# Side-chain requirements for a nanobody against a group II intron maturase-specific domain

The surface covered by the binder is a largely helical face of an actinomycete protein containing a group II intron maturase-specific domain. It combines aliphatic and aromatic side chains with a few polar ones. The binder is a 116-residue nanobody (VHH), numbered sequentially along its chain rather than by an antibody scheme. All structures and binding outcomes here are computed, and none is measured experimentally.

Target sequence: MPRHTTLTLEDIARQANPVLRGWLAYFTVFYPSVVIPLCRRVDRILMHWARNKYKRLKCSNRRAYKWLQRVRESAPKLFAHWALRY

Starting nanobody: EVQLVESGGGQVETGGSLRLSCQASGSTDDIGIMAWFRQRPGKEREFVATIYVWDDRTTYGSSVKGRFTISRDNAKSTVYLQMNSLKPEDTAVYYCYAGRVTSGSWGQGTQVTVSS

Computed backbone of the complex, before any changes:
Amino acid sequence: MPRHTTLTLEDIARQANPVLRGWLAYFTVFYPSVVIPLCRRVDRILMHWARNKYKRLKCSNRRAYKWLQRVRESAPKLFAHWALRY
Amino acid sequence: EVQLVESGGGQVETGGSLRLSCQASGSTDDIGIMAWFRQRPGKEREFVATIYVWDDRTTYGSSVKGRFTISRDNAKSTVYLQMNSLKPEDTAVYYCYAGRVTSGSWGQGTQVTVSS
């Protein structure tokens, strides 16, 4: 998924959200301590995808992080895991 | 804001079968898993079976694997538990669970009693 840069971010979310809902719902019940680390891992994967897709982000983790935070702020329901606070 | 209604409980003899149903209503679009738990007399609530909504993959507790099958209706937010080869140890209140990312909902439970 991180290497499919021809997809839009909305396409990525549509594909990922059913899986994220299942995983996070399962882990919330059975392994609650790993839930926030899992959310952070997903965000790192999205940052990696964004760095491969956008030239202005390619060389900077900080720019990719700030970009992802702006996306989350403007579209907090785009990804299922953004319902959690972290 | 998800309501769960269980049905199908009752009394059955050892070796018999029962099928439990659980219908979810309300805000069901964000449900990621559906599951069954049970509470046997004098014991803590324990896991029975889970089904993942996105691909219908299933997992089972070790004490029921091979005897119980969880399934769901594609057209509805309904989950089933087919219980075969029932034993007195399966006597419990069975609870339906619907899990979302931030929360889960429990049904009120249905009693299953397996007599000798």
């Amino acid at each position: 998924m991180p290497r499919h840069t021809t997809l839009t971010l909305e396409d990525i979310a549509r594909q990922a959200n059913p899986v994220l809902r299942g995983w996070l719902a399962y882990f919330t019940v059975f392994y609650p301590s790993v839930v926030i680390p899992l959310c952070r891992r997903v965000d790192r994967i999205l940052m990696h995808w964004a760095r491969n897709k956008y030239k202005r982000l390619k060389c900077s983790n900080r720019r990719a992080y700030k970009w992802l935070q702006r996306v989350r702020e403007s579209a907090p329901k785009l990804f299922a895991h953004w319902a959690l606070r972290y | 804001e998800v309501q769960l209604v269980e049905s199908g409980g009752g009394q059955v003899e050892t070796g018999g079968s029962l099928r439990l149903s659980c219908q979810a209503s309300g805000s069901t679009d964000d449900i990621g898993i559906m599951a069954w738990f049970r509470q046997r007399p004098g014991k803590e609530r324990e896991f029975v079976a889970t089904i993942y909504v996105w691909d219908d993959r299933t997992t089972y507790g070790s004490s029921v694997k091979g005897r119980f099958t969880i399934s769901r209706d594609n057209a509805k937010s309904t989950v089933y538990l087919q219980m075969n080869s029932l034993k007195p140890e399966d006597t419990a209140v069975y609870y339906c669970y619907a899990g979302r990312v931030t929360s889960g909902s429990w049904g009120q439970g249905t009693q299953v009693t397996v007599s000798s």

Each step alters the baseline, meaning the best design so far, and is compared with it. All substitutions are in the nanobody.

## 1. Y97F

With Y97F, modelled binding drops sharply. Tyr97 of CDR3 lies against target Val29, whereas the phenylalanine variant cannot be placed reliably on the target. Only the hydroxyl is removed, which suggests that it matters, although the contacts do not show how.

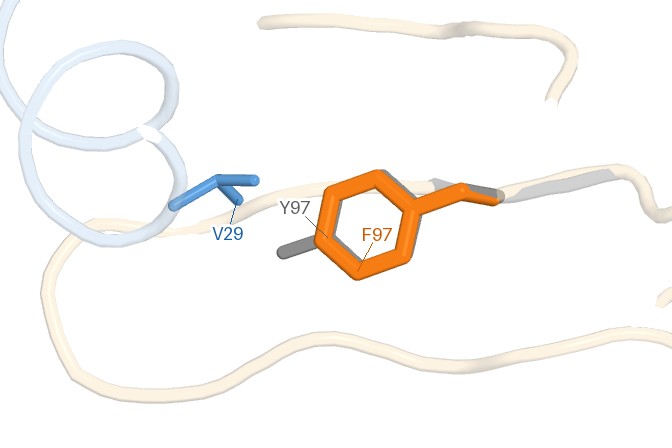
Y97F overlaid on the baseline pose near target Val29, with the old side chain gray, the new one orange and target residues blue. Dashes in these pictures mark polar contacts in a single prediction; the discussion ignores those that don't recur across predictions.

## 2. Y97D

The Y97D variant shows a large loss of predicted affinity and has no dependable binding mode. Aspartate offers a charge where target Val29 previously met a ring. Since neither replacement serves, the position may need both the ring and the hydroxyl of tyrosine.

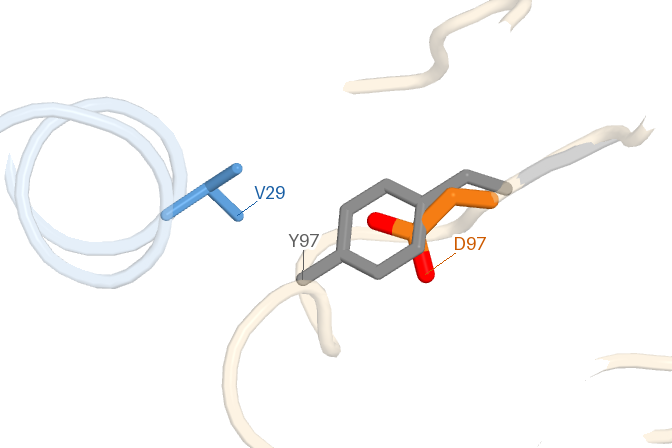
Y97D overlaid on the baseline pose beside target Val29.

## 3. G32S

G32S is predicted to weaken binding greatly. Gly32 of CDR1 only grazes target Arg21, Gly22 and Ala25, yet serine leaves the complex undefined. There may be no room for a side chain so near the helix, or the loop may need glycine's backbone freedom.

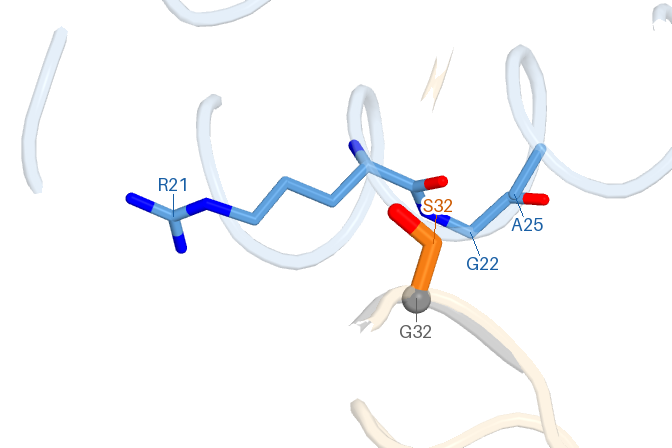
G32S overlaid on the baseline pose, with target Arg21, Gly22 and Ala25.

## 4. R57Y

When introduced into this binder, R57Y severely impairs computed binding. Arg57 of CDR2 just brushes target Trp23, and exchanging its flexible, charged side chain for a ring yields no credible complex. So faint a contact does not explain the loss.

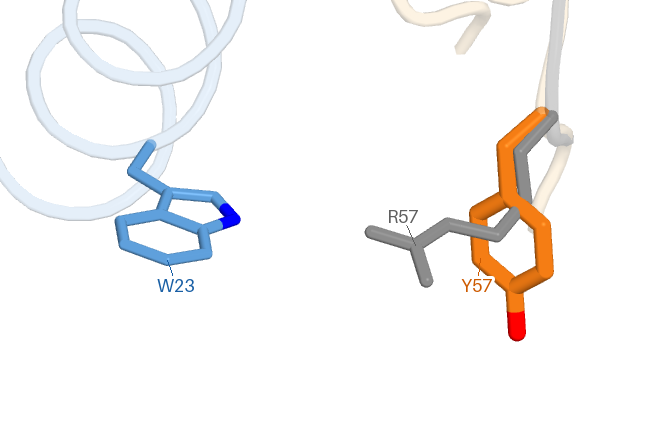
R57Y overlaid on the baseline pose near target Trp23.

## 5. T102G

The T102G variant is expected to gain affinity and becomes the baseline. Thr102 of CDR3 rests on target Ala83 and Leu84, while Gly102 instead makes a backbone hydrogen bond to target Thr28. The neighbouring Val101 gives up its own bond to Thr28 and its contact with target Arg21. Glycine plausibly lets the loop settle more comfortably, outweighing the lost packing.

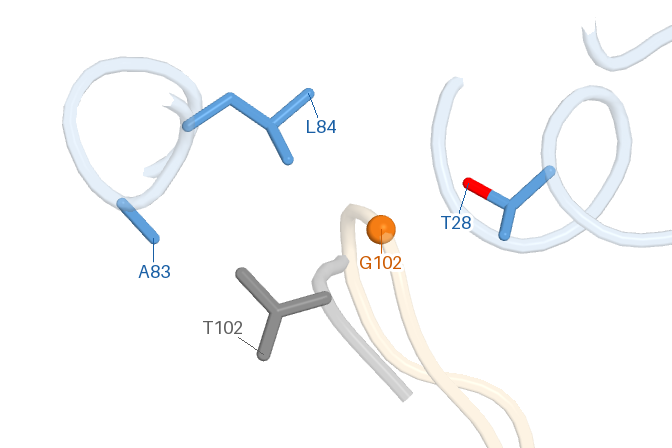
T102G with target Thr28, Ala83 and Leu84.

## 6. D30T + Y52D

Predicted binding of D30T + Y52D is far weaker than that of the baseline, with no reliable docking. Beforehand, Asp30 of CDR1 lightly touches target Arg21, and Tyr52 of CDR2 covers target Gly22 and Tyr26. A glycine leaves a flat patch on a helix that suits a ring better than a carboxylate, but losing the acid near Arg21 could also contribute.

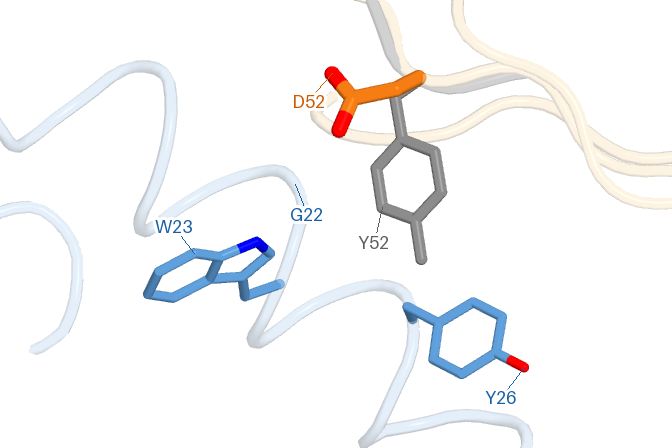
Y52D overlaid on the baseline pose, with target Gly22, Trp23 and Tyr26.

## 7. S103D

With S103D, modelled binding holds roughly steady. Serine and aspartate at this CDR3 position both skim target Thr28, so the added charge appears to find no useful partner. The baseline retains Ser103.

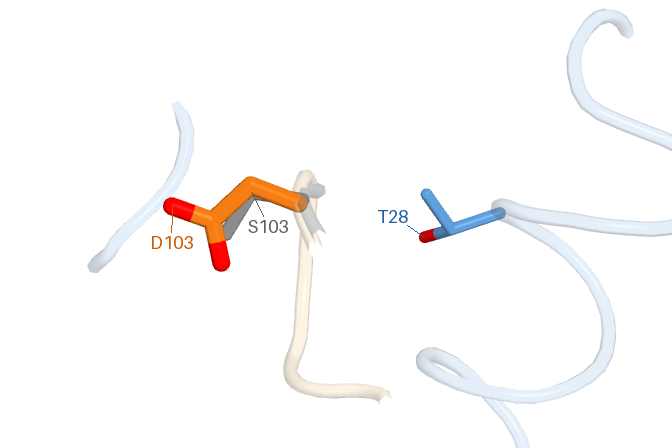
S103D beside target Thr28.

## 8. V101F + G102S

V101F + G102S gives a large predicted loss of affinity. In the baseline, Val101 sits against target Leu24 and Leu84, and Gly102 bonds to target Thr28. The variant has no trustworthy placement. The ring may be too bulky, or serine may constrain the loop, and the pairing cannot separate these possibilities.

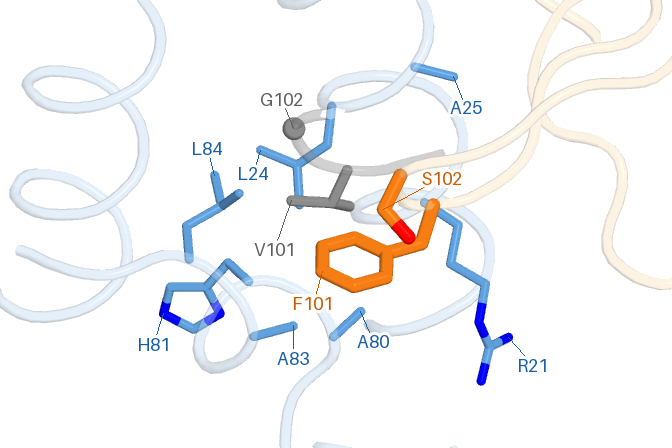
V101F + G102S among target residues including Arg21, Leu24, Ala80 and Leu84.

## 9. V101I

V101I is predicted to strengthen binding and is carried forward. Isoleucine keeps valine's contacts with target Leu24 and Leu84 and extends to Leu20, Arg21, Ala80 and His81. One additional carbon apparently fills this mostly nonpolar pocket between helices more completely, while preserving the branched shape.

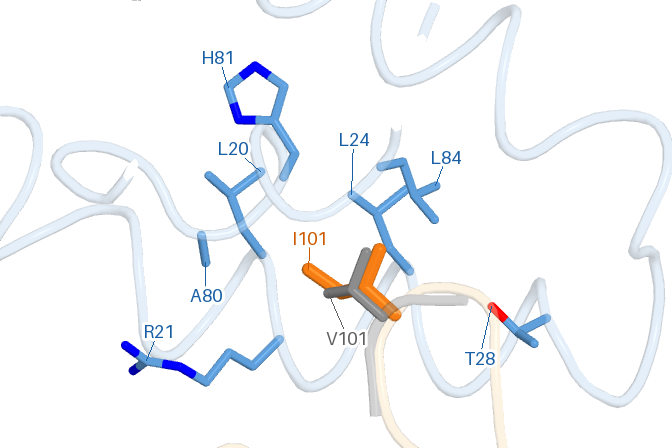
V101I with target Leu20, Arg21, Leu24, Ala80, His81 and Leu84.

## 10. T50I + W54V

Together, T50I + W54V improve computed binding, and both enter the baseline. In CDR2, Thr50 by now only grazes target Phe30, whereas Ile50 lightly touches both Tyr26 and Phe30. Trp54 lies on target Pro18 and Val19, and the smaller Val54 retains Pro18 alone. A nonpolar residue near the aromatic pair may help, as may reduced bulk at the edge, but neither substitution can be credited separately.

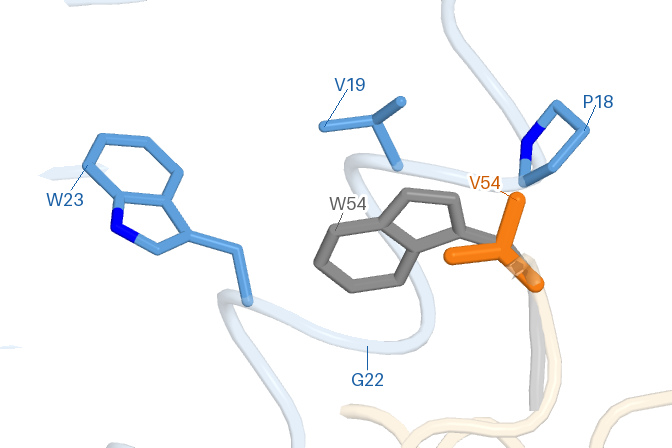
W54V with target Pro18, Val19, Gly22 and Trp23.

## 11. Y52F + D55N

The Y52F + D55N variant is expected to lose much of its affinity, and its position on the target becomes uncertain. Tyr52 covers target Gly22 and Tyr26, while Asp55, also in CDR2, makes no persistent contact. The tyrosine hydroxyl may matter, or the aspartate may support the loop indirectly. Keeping a ring at position 52 is not enough in this combination.

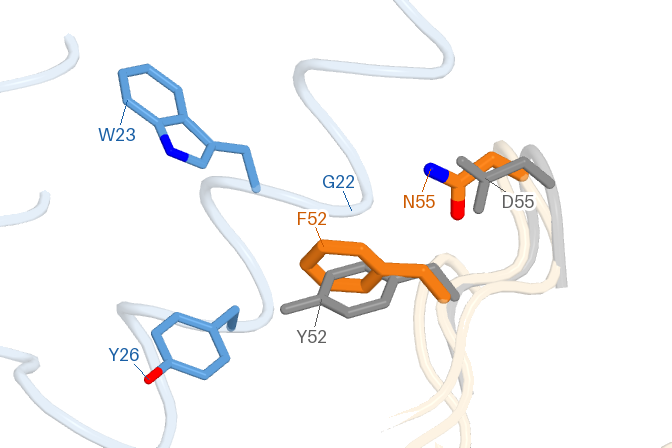
Y52F + D55N overlaid on the baseline pose, with target Gly22, Trp23 and Tyr26.

## 12. I101A + S103G

For I101A + S103G, predicted binding falls well below the baseline. Ile101 contacts target Arg21, Leu24, Ala80, His81 and Leu84, but alanine reaches only Leu24. Gly103 skims target Thr28 as serine does. Also lost are the Gly102 bond to Thr28, the Ile33 contact with target Gly22, and a salt bridge that the baseline now forms between Asp30 and target Arg21. An underfilled pocket is a likely cause, though a more flexible loop may contribute.

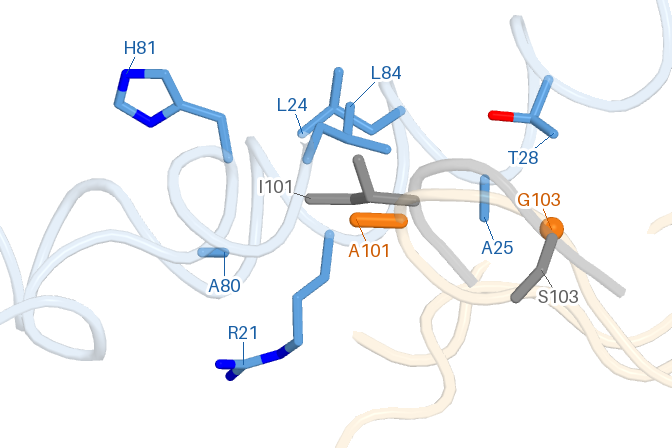
I101A + S103G with target residues including Arg21, Leu24, Thr28, His81 and Leu84.

## 13. G102T

With G102T, modelled binding drops steeply. Restoring the original threonine replaces the glycine that bonds to target Thr28, and no well-defined complex emerges. The starting design does accommodate threonine, so its cost seems to depend on the surrounding residues.

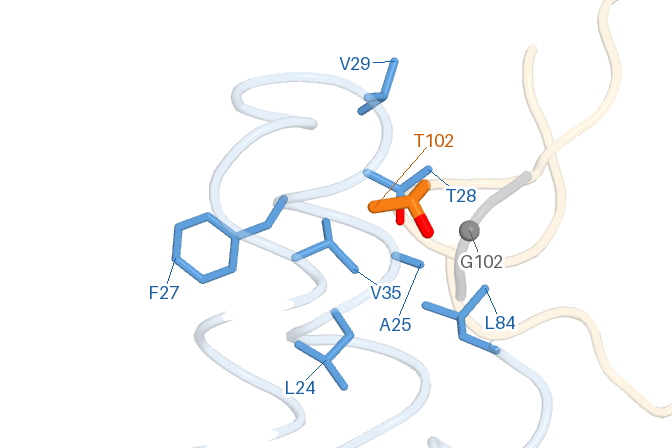
G102T overlaid on the baseline pose, with target residues including Leu24, Thr28 and Leu84.

## 14. G102K

G102K brings a large loss in predicted affinity and no dependable placement. Lysine is unbranched, yet it is no substitute for Gly102 beside target Thr28. This suggests that the difficulty extends beyond threonine's branching, perhaps to any side chain at this point in the loop.

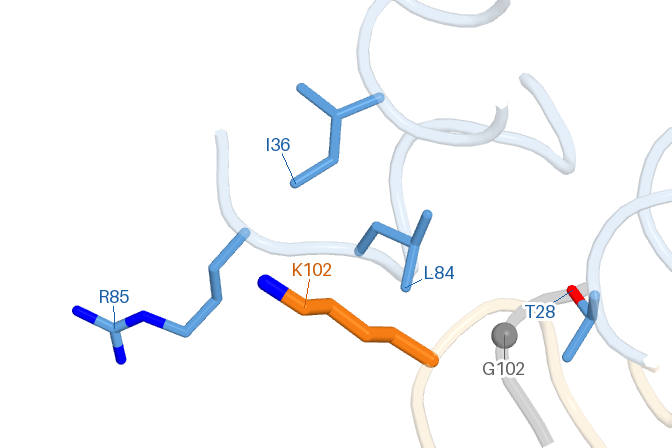
G102K with target Thr28, Ile36, Leu84 and Arg85.

## 15. G32L + I33L

G32L + I33L is predicted to weaken binding markedly, leaving the docking unresolved. In baseline CDR1, Gly32 grazes target Arg21 and Gly22, and Ile33 fits against Gly22 and Ala25. Such small target residues allow a close approach, which added bulk or shifted branching could disturb. The earlier G32S result makes position 32 a suspect without clearing I33L.

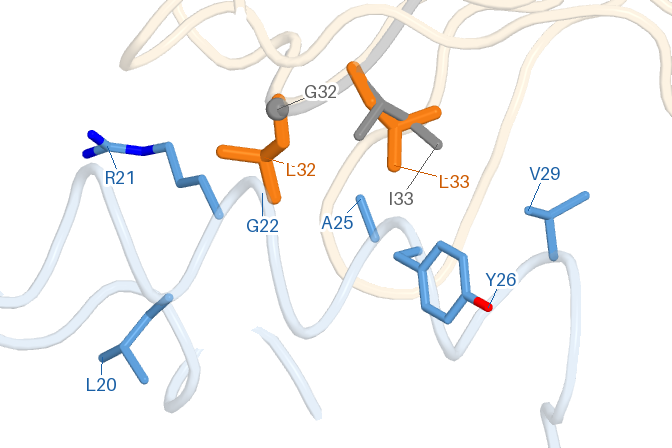
G32L + I33L overlaid on the baseline pose, with target residues including Arg21, Gly22 and Ala25.

## 16. G102Y

Introducing G102Y strongly impairs computed binding. Tyr102 rests on target Ala83 and Leu84, and the backbone bond to target Thr28 passes from residue 102 to Ile101, recalling the starting arrangement. Asp30 loses its salt bridge to target Arg21, and framework Phe37 loses contact with target Val29. The new packing seems to come at the expense of the wider fit.

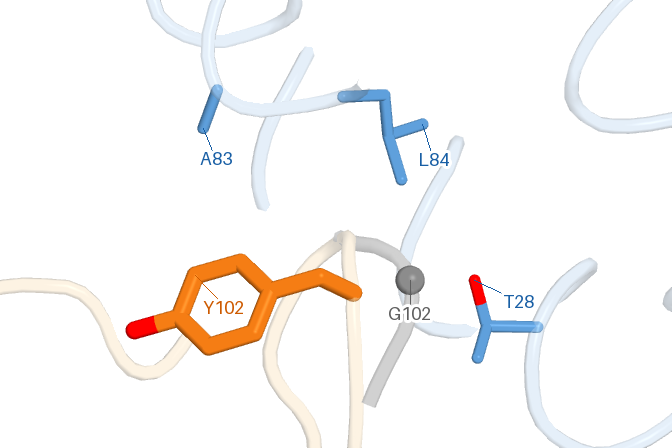
G102Y with target Thr28, Ala83 and Leu84.

## 17. S103D

On the present baseline, the S103D variant is expected to lose considerable affinity. Ser103 skims target Thr28, whereas Asp103 has no lasting contact. The Asp30 salt bridge to target Arg21 and the Ile101 contact with target His81 both disappear. The same substitution is roughly neutral in step 7, before positions 50, 54 and 101 change, so its effect appears to depend on context.

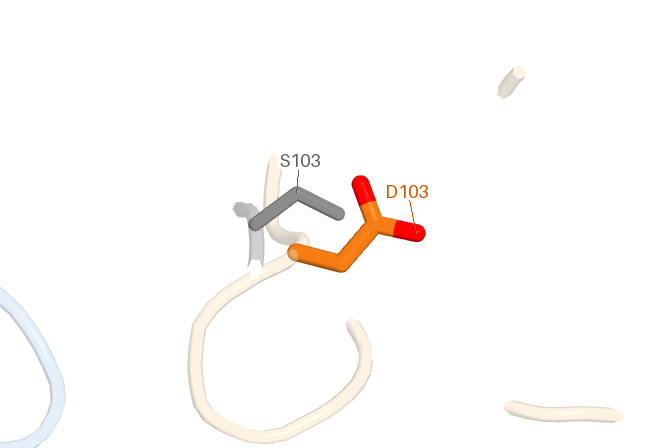
S103D with the baseline binder laid onto the new pose and no target residue near enough to be drawn.

## 18. G32K

Predicted binding of G32K is much weaker than that of the baseline, and no reliable complex forms in the model. Gly32 lies just within reach of target Arg21 and Gly22. Lysine could be repelled by the arginine, but neutral serine also fares badly, making limited space or backbone geometry the more general explanation.

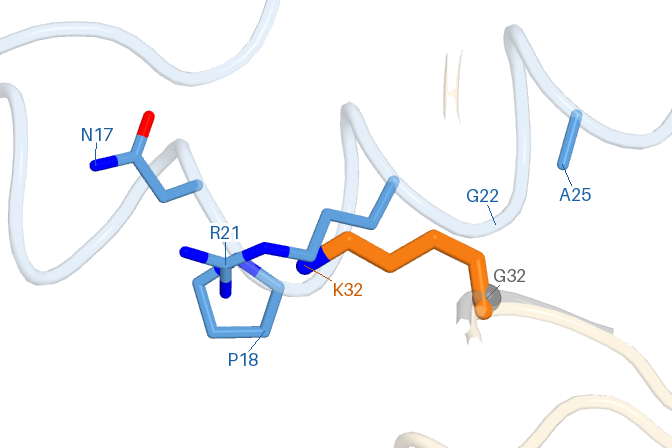
G32K overlaid on the baseline pose, with target residues including Pro18, Arg21 and Gly22.

## The resulting design

The best design overall comes from step 10 and carries T50I + W54V + V101I + T102G. Its predicted binding is far stronger than that of the starting nanobody, and its interface is modelled with confidence.

Final nanobody: EVQLVESGGGQVETGGSLRLSCQASGSTDDIGIMAWFRQRPGKEREFVAIIYVVDDRTTYGSSVKGRFTISRDNAKSTVYLQMNSLKPEDTAVYYCYAGRIGSGSWGQGTQVTVSS

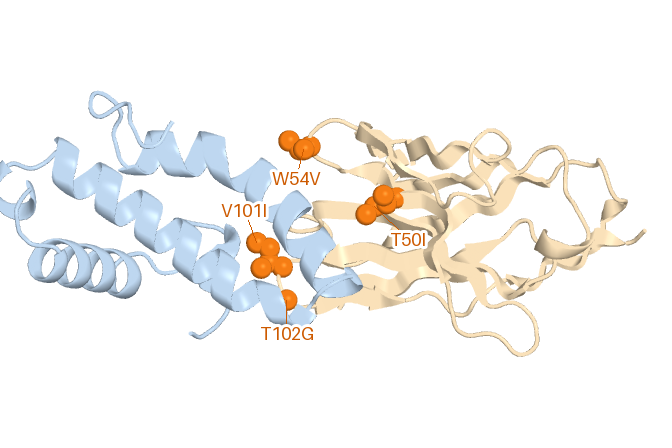
The final complex, with the target pale blue, the binder pale orange and side chains that differ from the start as orange spheres.

## What the target asks of a binder

In CDR3, the predictions favor a medium-sized, branched hydrophobic side chain at position 101, with isoleucine the best of those tried, filling the pocket of target Arg21, Leu24, Ala80, His81 and Leu84. Beside it they favor glycine at 102, whose backbone bonds to target Thr28, and tyrosine at 97 against target Val29.

Along the rest of the helical face, the favored design keeps Gly32 free of a side chain and sets Ile33 against target Gly22 and Ala25. The ring of Tyr52 covers target Gly22 and Tyr26, and Asp30 supplies an acid for target Arg21. Framework Phe37 and Phe47 meet target Phe30, with Phe37 also reaching Val29, although neither is varied here. The aliphatic Ile50 and Val54, the latter on target Pro18, are supported only as a pair.

The predictions argue against side chains at 32 or 102, phenylalanine or aspartate at 97, tyrosine at 57, and aspartate at 103 in the final background. Shrinking residue 101 and replacing Tyr52 are also disfavored, though only in combination with other substitutions. A residue that scarcely touches this target is not necessarily free to change.